# An antibody Fv against dipicolinate synthase

The surface we are looking at belongs to dipicolinate synthase from Gammaproteobacteria, in a sequence that may be just one domain of the protein. The binder covers a glutamate-rich helix and, beside it, a largely hydrophobic loop preceded by a lysine. All the structures and binding effects here are computed predictions rather than measurements made at the bench.

Here is the target: MANPPTEELTILRWPEVSKRTGYKSKSHVEQLEKKGLFPPSVKIGSRAKGWVSVEITEWIQERIAESRGKMGDAA

And here is the starting Fv: VH: EVQLVESGGGLVQPGGSLRLSCAASGYTISKYAMNWVRQAPGKGLEWVGWIRAYYGMITYAADFKRRFTFSLDTSKSTAYLQMNSLRAEDTAVYYCAKGKGKRTPPGLVMDVWGQGTLVTVSS VL: DIQMTQSPSSLSASVGDRVTITCSASQDIDYYLNWYQQKPGKAPKVLIYFTSRLASGVPSRFSGSGSGTDFTLTISSLQPEDFATYYCQQIDDLPQTFGQGTKVEIK

The two are predicted to dock like this:
């Protein structure tokens, strides 16, 4: 059996994070980051930051799973 | 079976230092958050802080950040809490507790706890 | 810091009773609220996370509800092993904080 494709590890800047997550406010996401509710950013160079692509994908997957788990009431 | 066992508690004088250990088994310690929580005798629970190993980040509750240091030794599957400048009010049972999942938000849930180790700070 | 206030501080109940414990947050914490059970001399054990999700191995007589600032833990029919102290915990903001505890005692 072929292995599933591995997502390429890249650093995403805010516009791409906004596009993938649907969040429109960078400051809101930065607050979630400080609270531990969003993947932490990484520094790239002296004054730039981004987010690890795989971690953003994983976060989205967790949000989907949590939402669907709430619809699936357990016995 | 995931298990956490704290050790290193004991009697120490005010101003002294003590290092607590949290030996982990049944999972990969470098991939999950490790929390430290304390409970003074007869009192409630207080979060001391955490290492979020998956993300490579450490956070201390403000009251502890100058005196307490967290670390991991992945080769020994052990987390450490170094406590310095101890005070009488630091007397408590200290617990380590594992995050439920590797990633946020599930990793914020403390799903497995050790049995705790008592630290008594007294002259 | 987010203050978590539990009510009542203690209660006496009989086996078979329905028990309700409330937890109020000093600010909106969405659904980022956990419940723990602690028996004397033992570590806390997670019962419910994210307001209403039962942890693995927790009996279905335990349930949680609420959102925003007001949350409830319910034990539908109290059993002998349920006499313990219960803590809520918010995980919406750092530092994480716990309620002061609710002790459930035999009547």

Numbering runs sequentially along each chain. H: and L: mark the antibody's heavy and light chains, and residues without a prefix are the target's. Each round modifies the baseline, the best design so far, and is compared with it.

## The CDR-H3 and CDR-L3 loops

We begin with H:P106Y in CDR-H3, where the proline rests against E62 on the helix. Predicted affinity decreases, so the proline stays. The variant has no reliable pose to inspect, but a tyrosine ring may be too bulky this close to the helix.

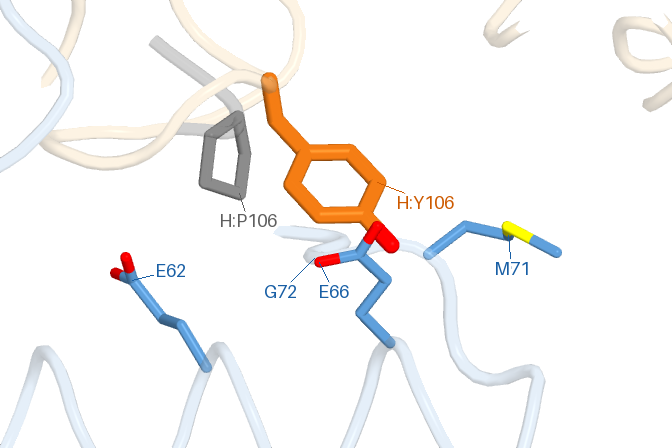
H:P106Y near E62 and E66, with the old side chain in gray, the new one in orange and target residues in blue. Throughout, dashed lines are the polar contacts of just the one model drawn; the discussion ignores those that don't recur across predictions.

Round 2 is L:L94P, at a CDR-L3 leucine lying against K35. Predicted affinity increases, and this becomes the baseline. Proline touches the same lysine, while H:P105 loses touch with R63, so the contacts hardly explain the gain. Perhaps proline stiffens the loop in a useful shape.

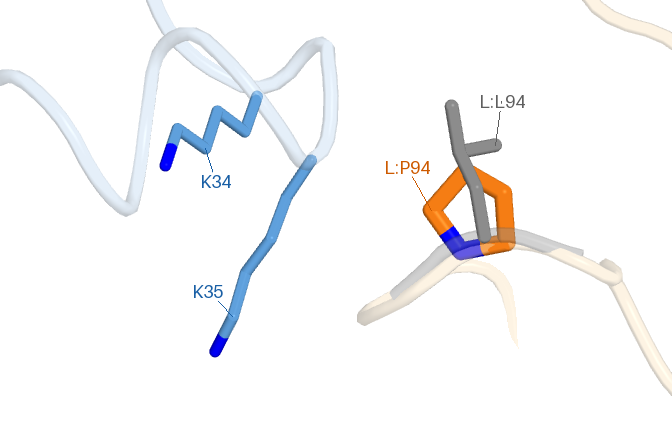
L:L94P with K34 and K35.

Round 3 combines H:R103T and L:D92Y. The arginine lies along E58 and E62, forming a salt bridge with the latter, and the aspartate pairs with K35. Predicted affinity increases, and both substitutions carry forward. The threonine still meets both glutamates, the tyrosine lies against K35 and L37, and H:P105 now reaches L37 and R63. Closer nonpolar contact may outweigh the lost salt bridges, though this round cannot divide the credit.

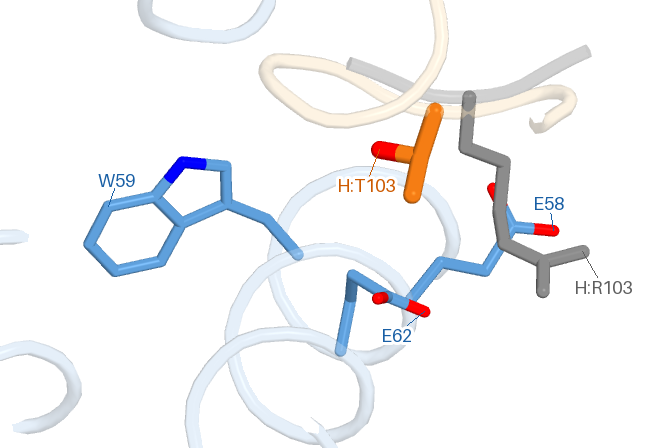
H:R103T with E58, W59 and E62.

## Along the helix and the target's tail

In round 4 we have L:Y49G, at a framework tyrosine that only grazes E66. Predicted affinity decreases sharply. Glycine makes no lasting contact, the pose shifts, and H:R52 loses its hydrogen bond to the G36 backbone. The ring probably supports the surrounding loops, a role its faint target contact would not reveal.

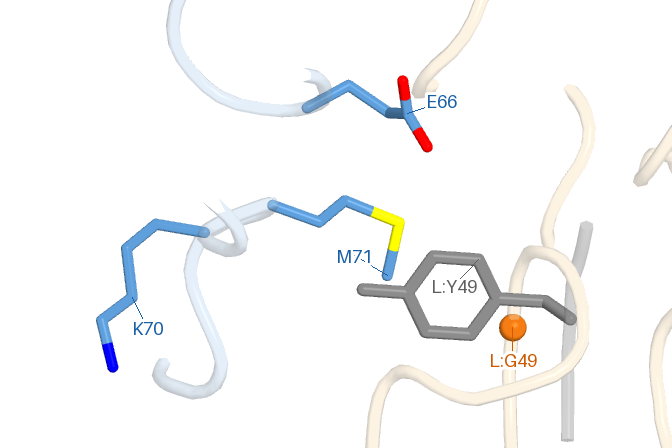
L:Y49G with E66, K70 and M71.

Round 5 returns to the proline against E62, with H:P106T. Predicted affinity is essentially unchanged, and we keep the proline. Threonine hydrogen-bonds to E62 through both backbone and side chain, but H:T104 leaves P39 and H:P105 leaves L37. Gains and losses may cancel. Taken with the tyrosine, this suggests a site for compact residues.

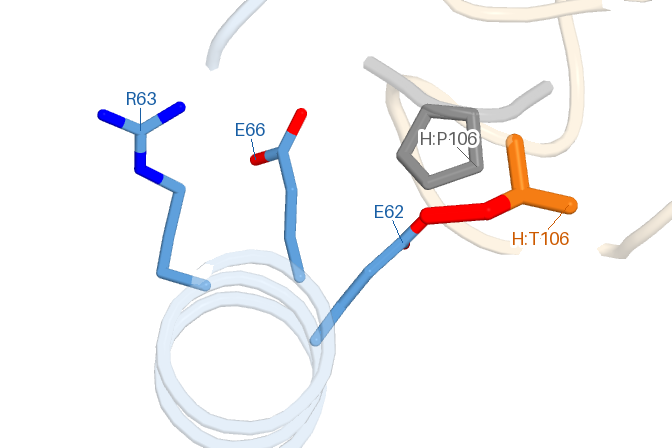
H:P106T with E62, R63 and E66.

Next is L:L54K in CDR-L2, where the leucine brushes G72 and D73 in the target's C-terminal tail. Predicted affinity holds level, as does the baseline. The lysine finds no steady partner, even with an aspartate nearby, so this side chain probably contributes little.

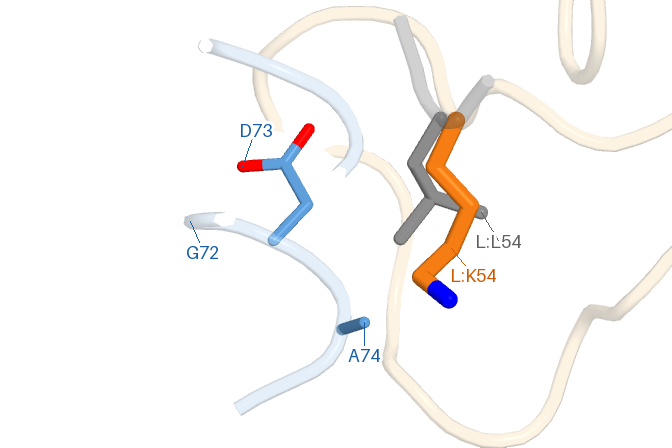
L:L54K with G72, D73 and A74.

Round 7 pairs H:Y55P with L:L54A. The CDR-H2 tyrosine covers P39, P40 and E55, and the leucine is the one we just met. We see a large decrease in predicted affinity, and no dependable pose. Aromatic rings sit well against prolines, and the leucine has already proved replaceable, so suspicion falls on losing the tyrosine. Neither substitution is tested alone, however.

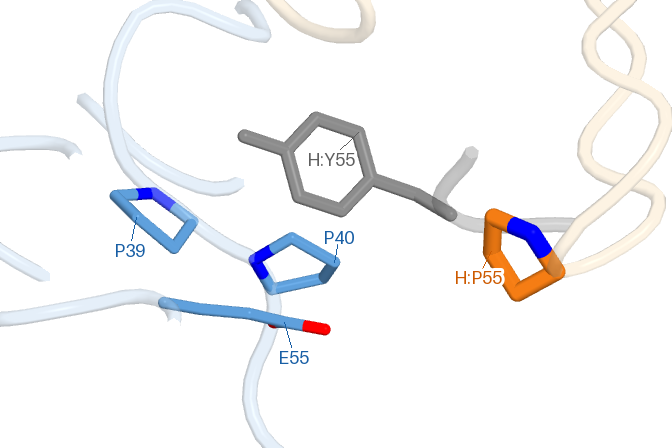
H:Y55P, overlaid on the earlier design's pose, with P39, P40 and E55.

With L:Y49L, round 8 revisits the framework tyrosine at the edge of E66. Predicted affinity decreases steeply, and the binder cannot be placed with confidence. Since both glycine and leucine fare badly, hydrophobic bulk alone seems insufficient. The flat ring, its hydroxyl, or both may be needed.

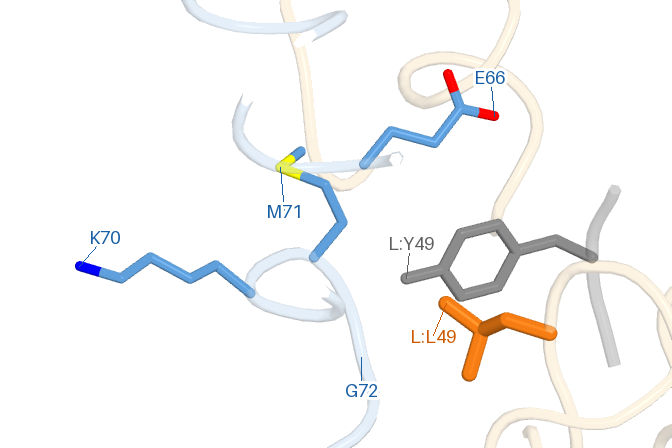
L:Y49L with E66, K70, M71 and G72.

## The charged side chains and their neighbors

Round 9 is L:Y92D, which puts the original aspartate in place of the tyrosine against K35 and L37. Predicted affinity decreases, so tyrosine remains. The salt bridge to K35 returns, but the L37 contact disappears. This isolates one half of round 3: tyrosine is favored here, probably because its ring covers both the leucine and the lysine's hydrocarbon stem.

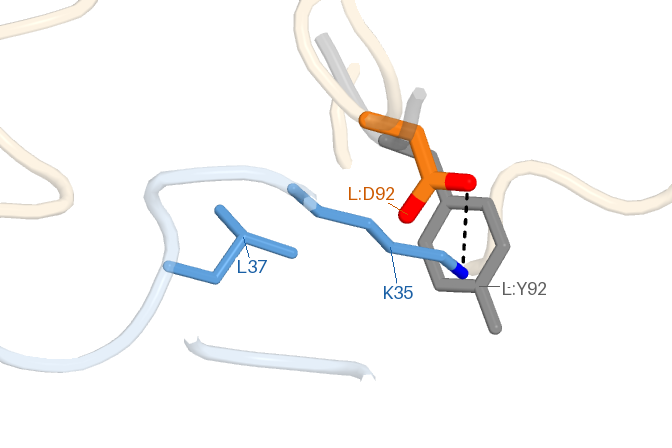
L:Y92D with K35 and L37.

For round 10, H:Y55K comes with L:R53M. The tyrosine covers P39, P40 and E55, while the CDR-L2 arginine forms a salt bridge with E66 and hydrogen-bonds to the backbones of E66 and K70. The result is a steep decrease in predicted affinity, with no trustworthy pose. Lysine lacks the aromatic face and methionine lacks the charge and hydrogen-bond donors, so either could be responsible.

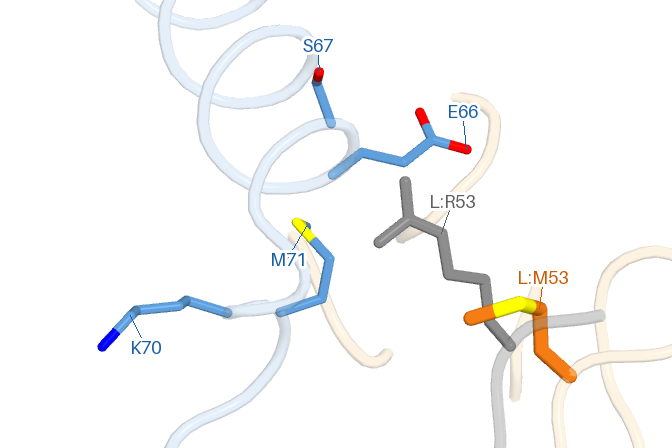
L:R53M with E66, S67, K70 and M71.

Round 11 brings H:Y54R, at a CDR-H2 tyrosine that lies against E58 and hydrogen-bonds to it. Predicted affinity decreases, and the baseline stands. Arginine does form a salt bridge with E58, but the ring's packing is gone and H:R52 lets go of G36. An exposed ion pair competes with water, and apparently cannot make up for those losses.

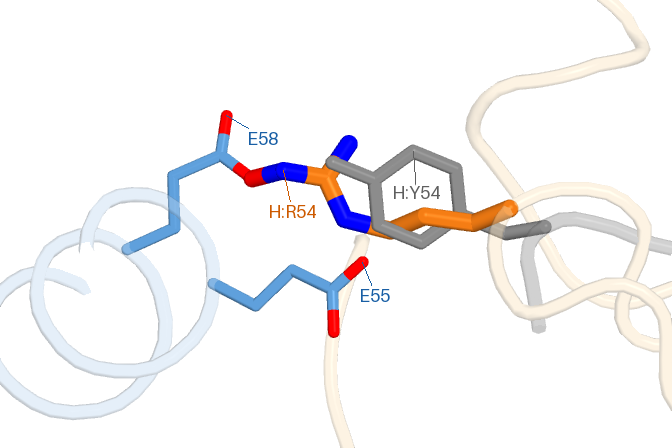
H:Y54R with E55 and E58.

Now consider H:T103E, at the threonine sitting against E58 and E62. Predicted affinity decreases by a wide margin. The new carboxylate lands close to that of E62, making repulsion the likely cause. This position has accommodated a positive and a neutral side chain, but an acid appears to suit it poorly.

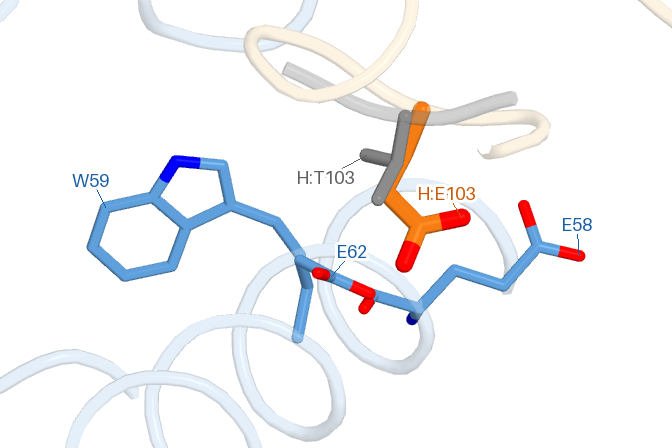
H:T103E with E58, W59 and E62.

Round 13 changes only the arginine that holds E66 and the K70 backbone, with L:R53N. Predicted affinity decreases, so arginine stays. Asparagine keeps no stable contact with the target. It can donate hydrogen bonds, but it is uncharged and probably too short to reach the end of the helix.

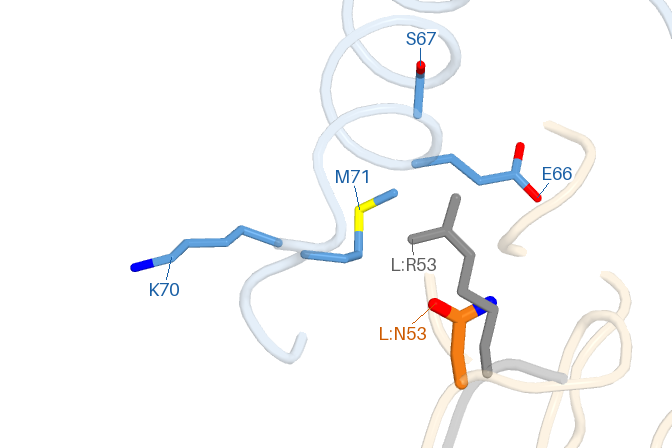
L:R53N with E66, S67, K70 and M71.

## The rim, from G36 and P40 to D73

Round 14 is H:M57D, at a CDR-H2 methionine resting on P40. Here predicted affinity increases, and we have a new baseline. The aspartate scarcely reaches P40, so its own contacts offer no explanation. Elsewhere, H:W50 and H:T104 settle against G36, and L:Y92 gains a hydrogen bond to K35. The shorter side chain may let the binder seat better on this loop.

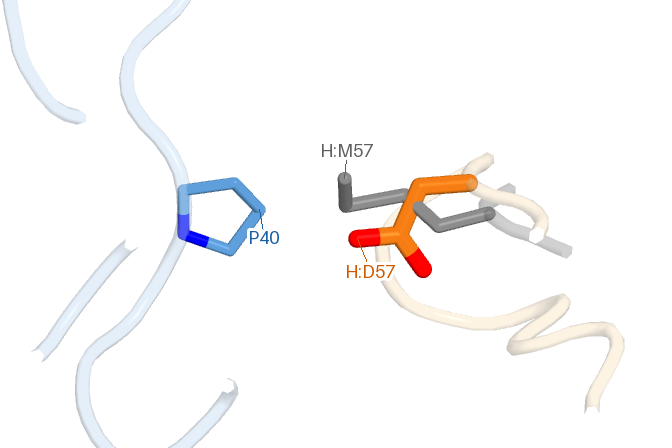
H:M57D with P40.

Then comes L:S56G, at a CDR-L2 serine touching D73. Predicted affinity hardly moves, and the serine is retained. Glycine keeps only a glancing contact, which suggests that this side chain's touch on the tail is worth little.

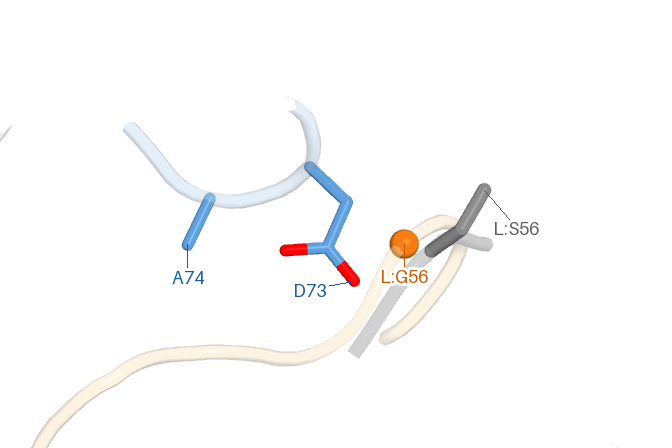
L:S56G with D73 and A74.

Round 16 joins H:R52N and L:Y31D. The CDR-H2 arginine hydrogen-bonds to the G36 backbone, and the CDR-L1 tyrosine hydrogen-bonds to R63. Predicted affinity decreases greatly, no convincing pose emerges, and neither is kept. Both replacements are shorter and may fall short of their partners, but we cannot separate their effects.

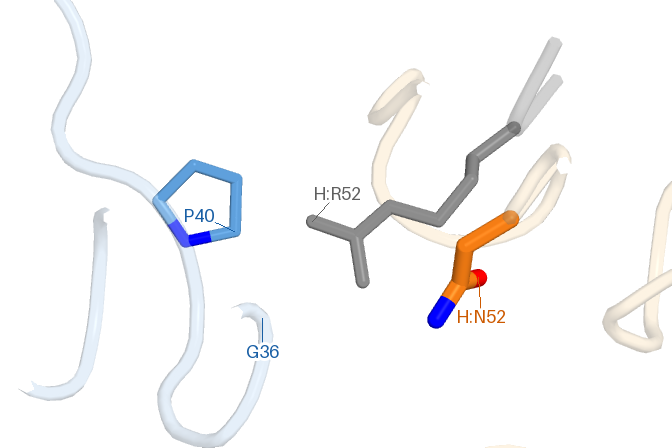
H:R52N with G36 and P40.

## The whole interface

The best design is the one from round 14, carrying H:M57D, H:R103T, L:D92Y and L:L94P. Its predicted affinity is far higher than the starting design's, and its modelled interface is moderately confident.

Its sequence is: VH: EVQLVESGGGLVQPGGSLRLSCAASGYTISKYAMNWVRQAPGKGLEWVGWIRAYYGDITYAADFKRRFTFSLDTSKSTAYLQMNSLRAEDTAVYYCAKGKGKTTPPGLVMDVWGQGTLVTVSS VL: DIQMTQSPSSLSASVGDRVTITCSASQDIDYYLNWYQQKPGKAPKVLIYFTSRLASGVPSRFSGSGSGTDFTLTISSLQPEDFATYYCQQIYDPPQTFGQGTKVEIK

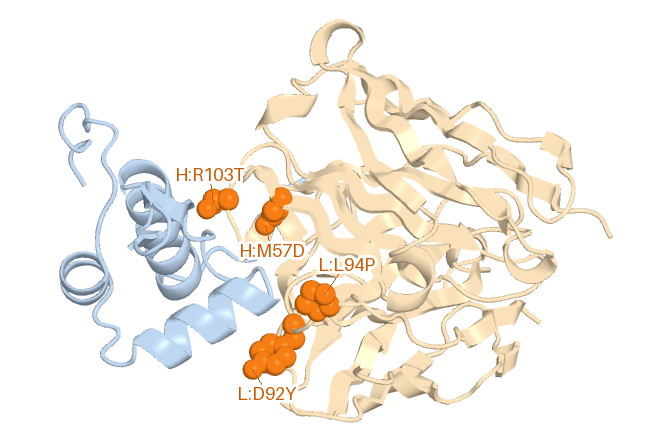
The final complex, with the target in pale blue, the binder in pale orange and side chains that differ from the start as orange spheres.

So what does this target want? Over the stretch from K35 to P40, the predictions favor close packing: tyrosine at L:92 across K35 and L37, proline at L:94, and H:T104 and H:P105 against L37. Aspartate is preferred to methionine at H:57, probably for indirect reasons. H:Y55, H:R52 and L:Y31 look worth keeping, although each is changed only alongside another residue.

Along the acidic helix, the predictions favor tyrosine at H:54 against E58, a compact residue at H:106, and threonine over glutamate at H:103. At the helix's end they favor a long, positive arginine at L:53. Framework L:Y49, which hydrogen-bonds to D73 in the final model, is best left as tyrosine, while L:54 and L:56 appear more forgiving.

The predictions argue against bulk at H:106, an acid beside E62, and trading a well-seated tyrosine for a salt bridge. At both K35 and E58, the aromatic ring gives higher predicted affinity than the complementary charge.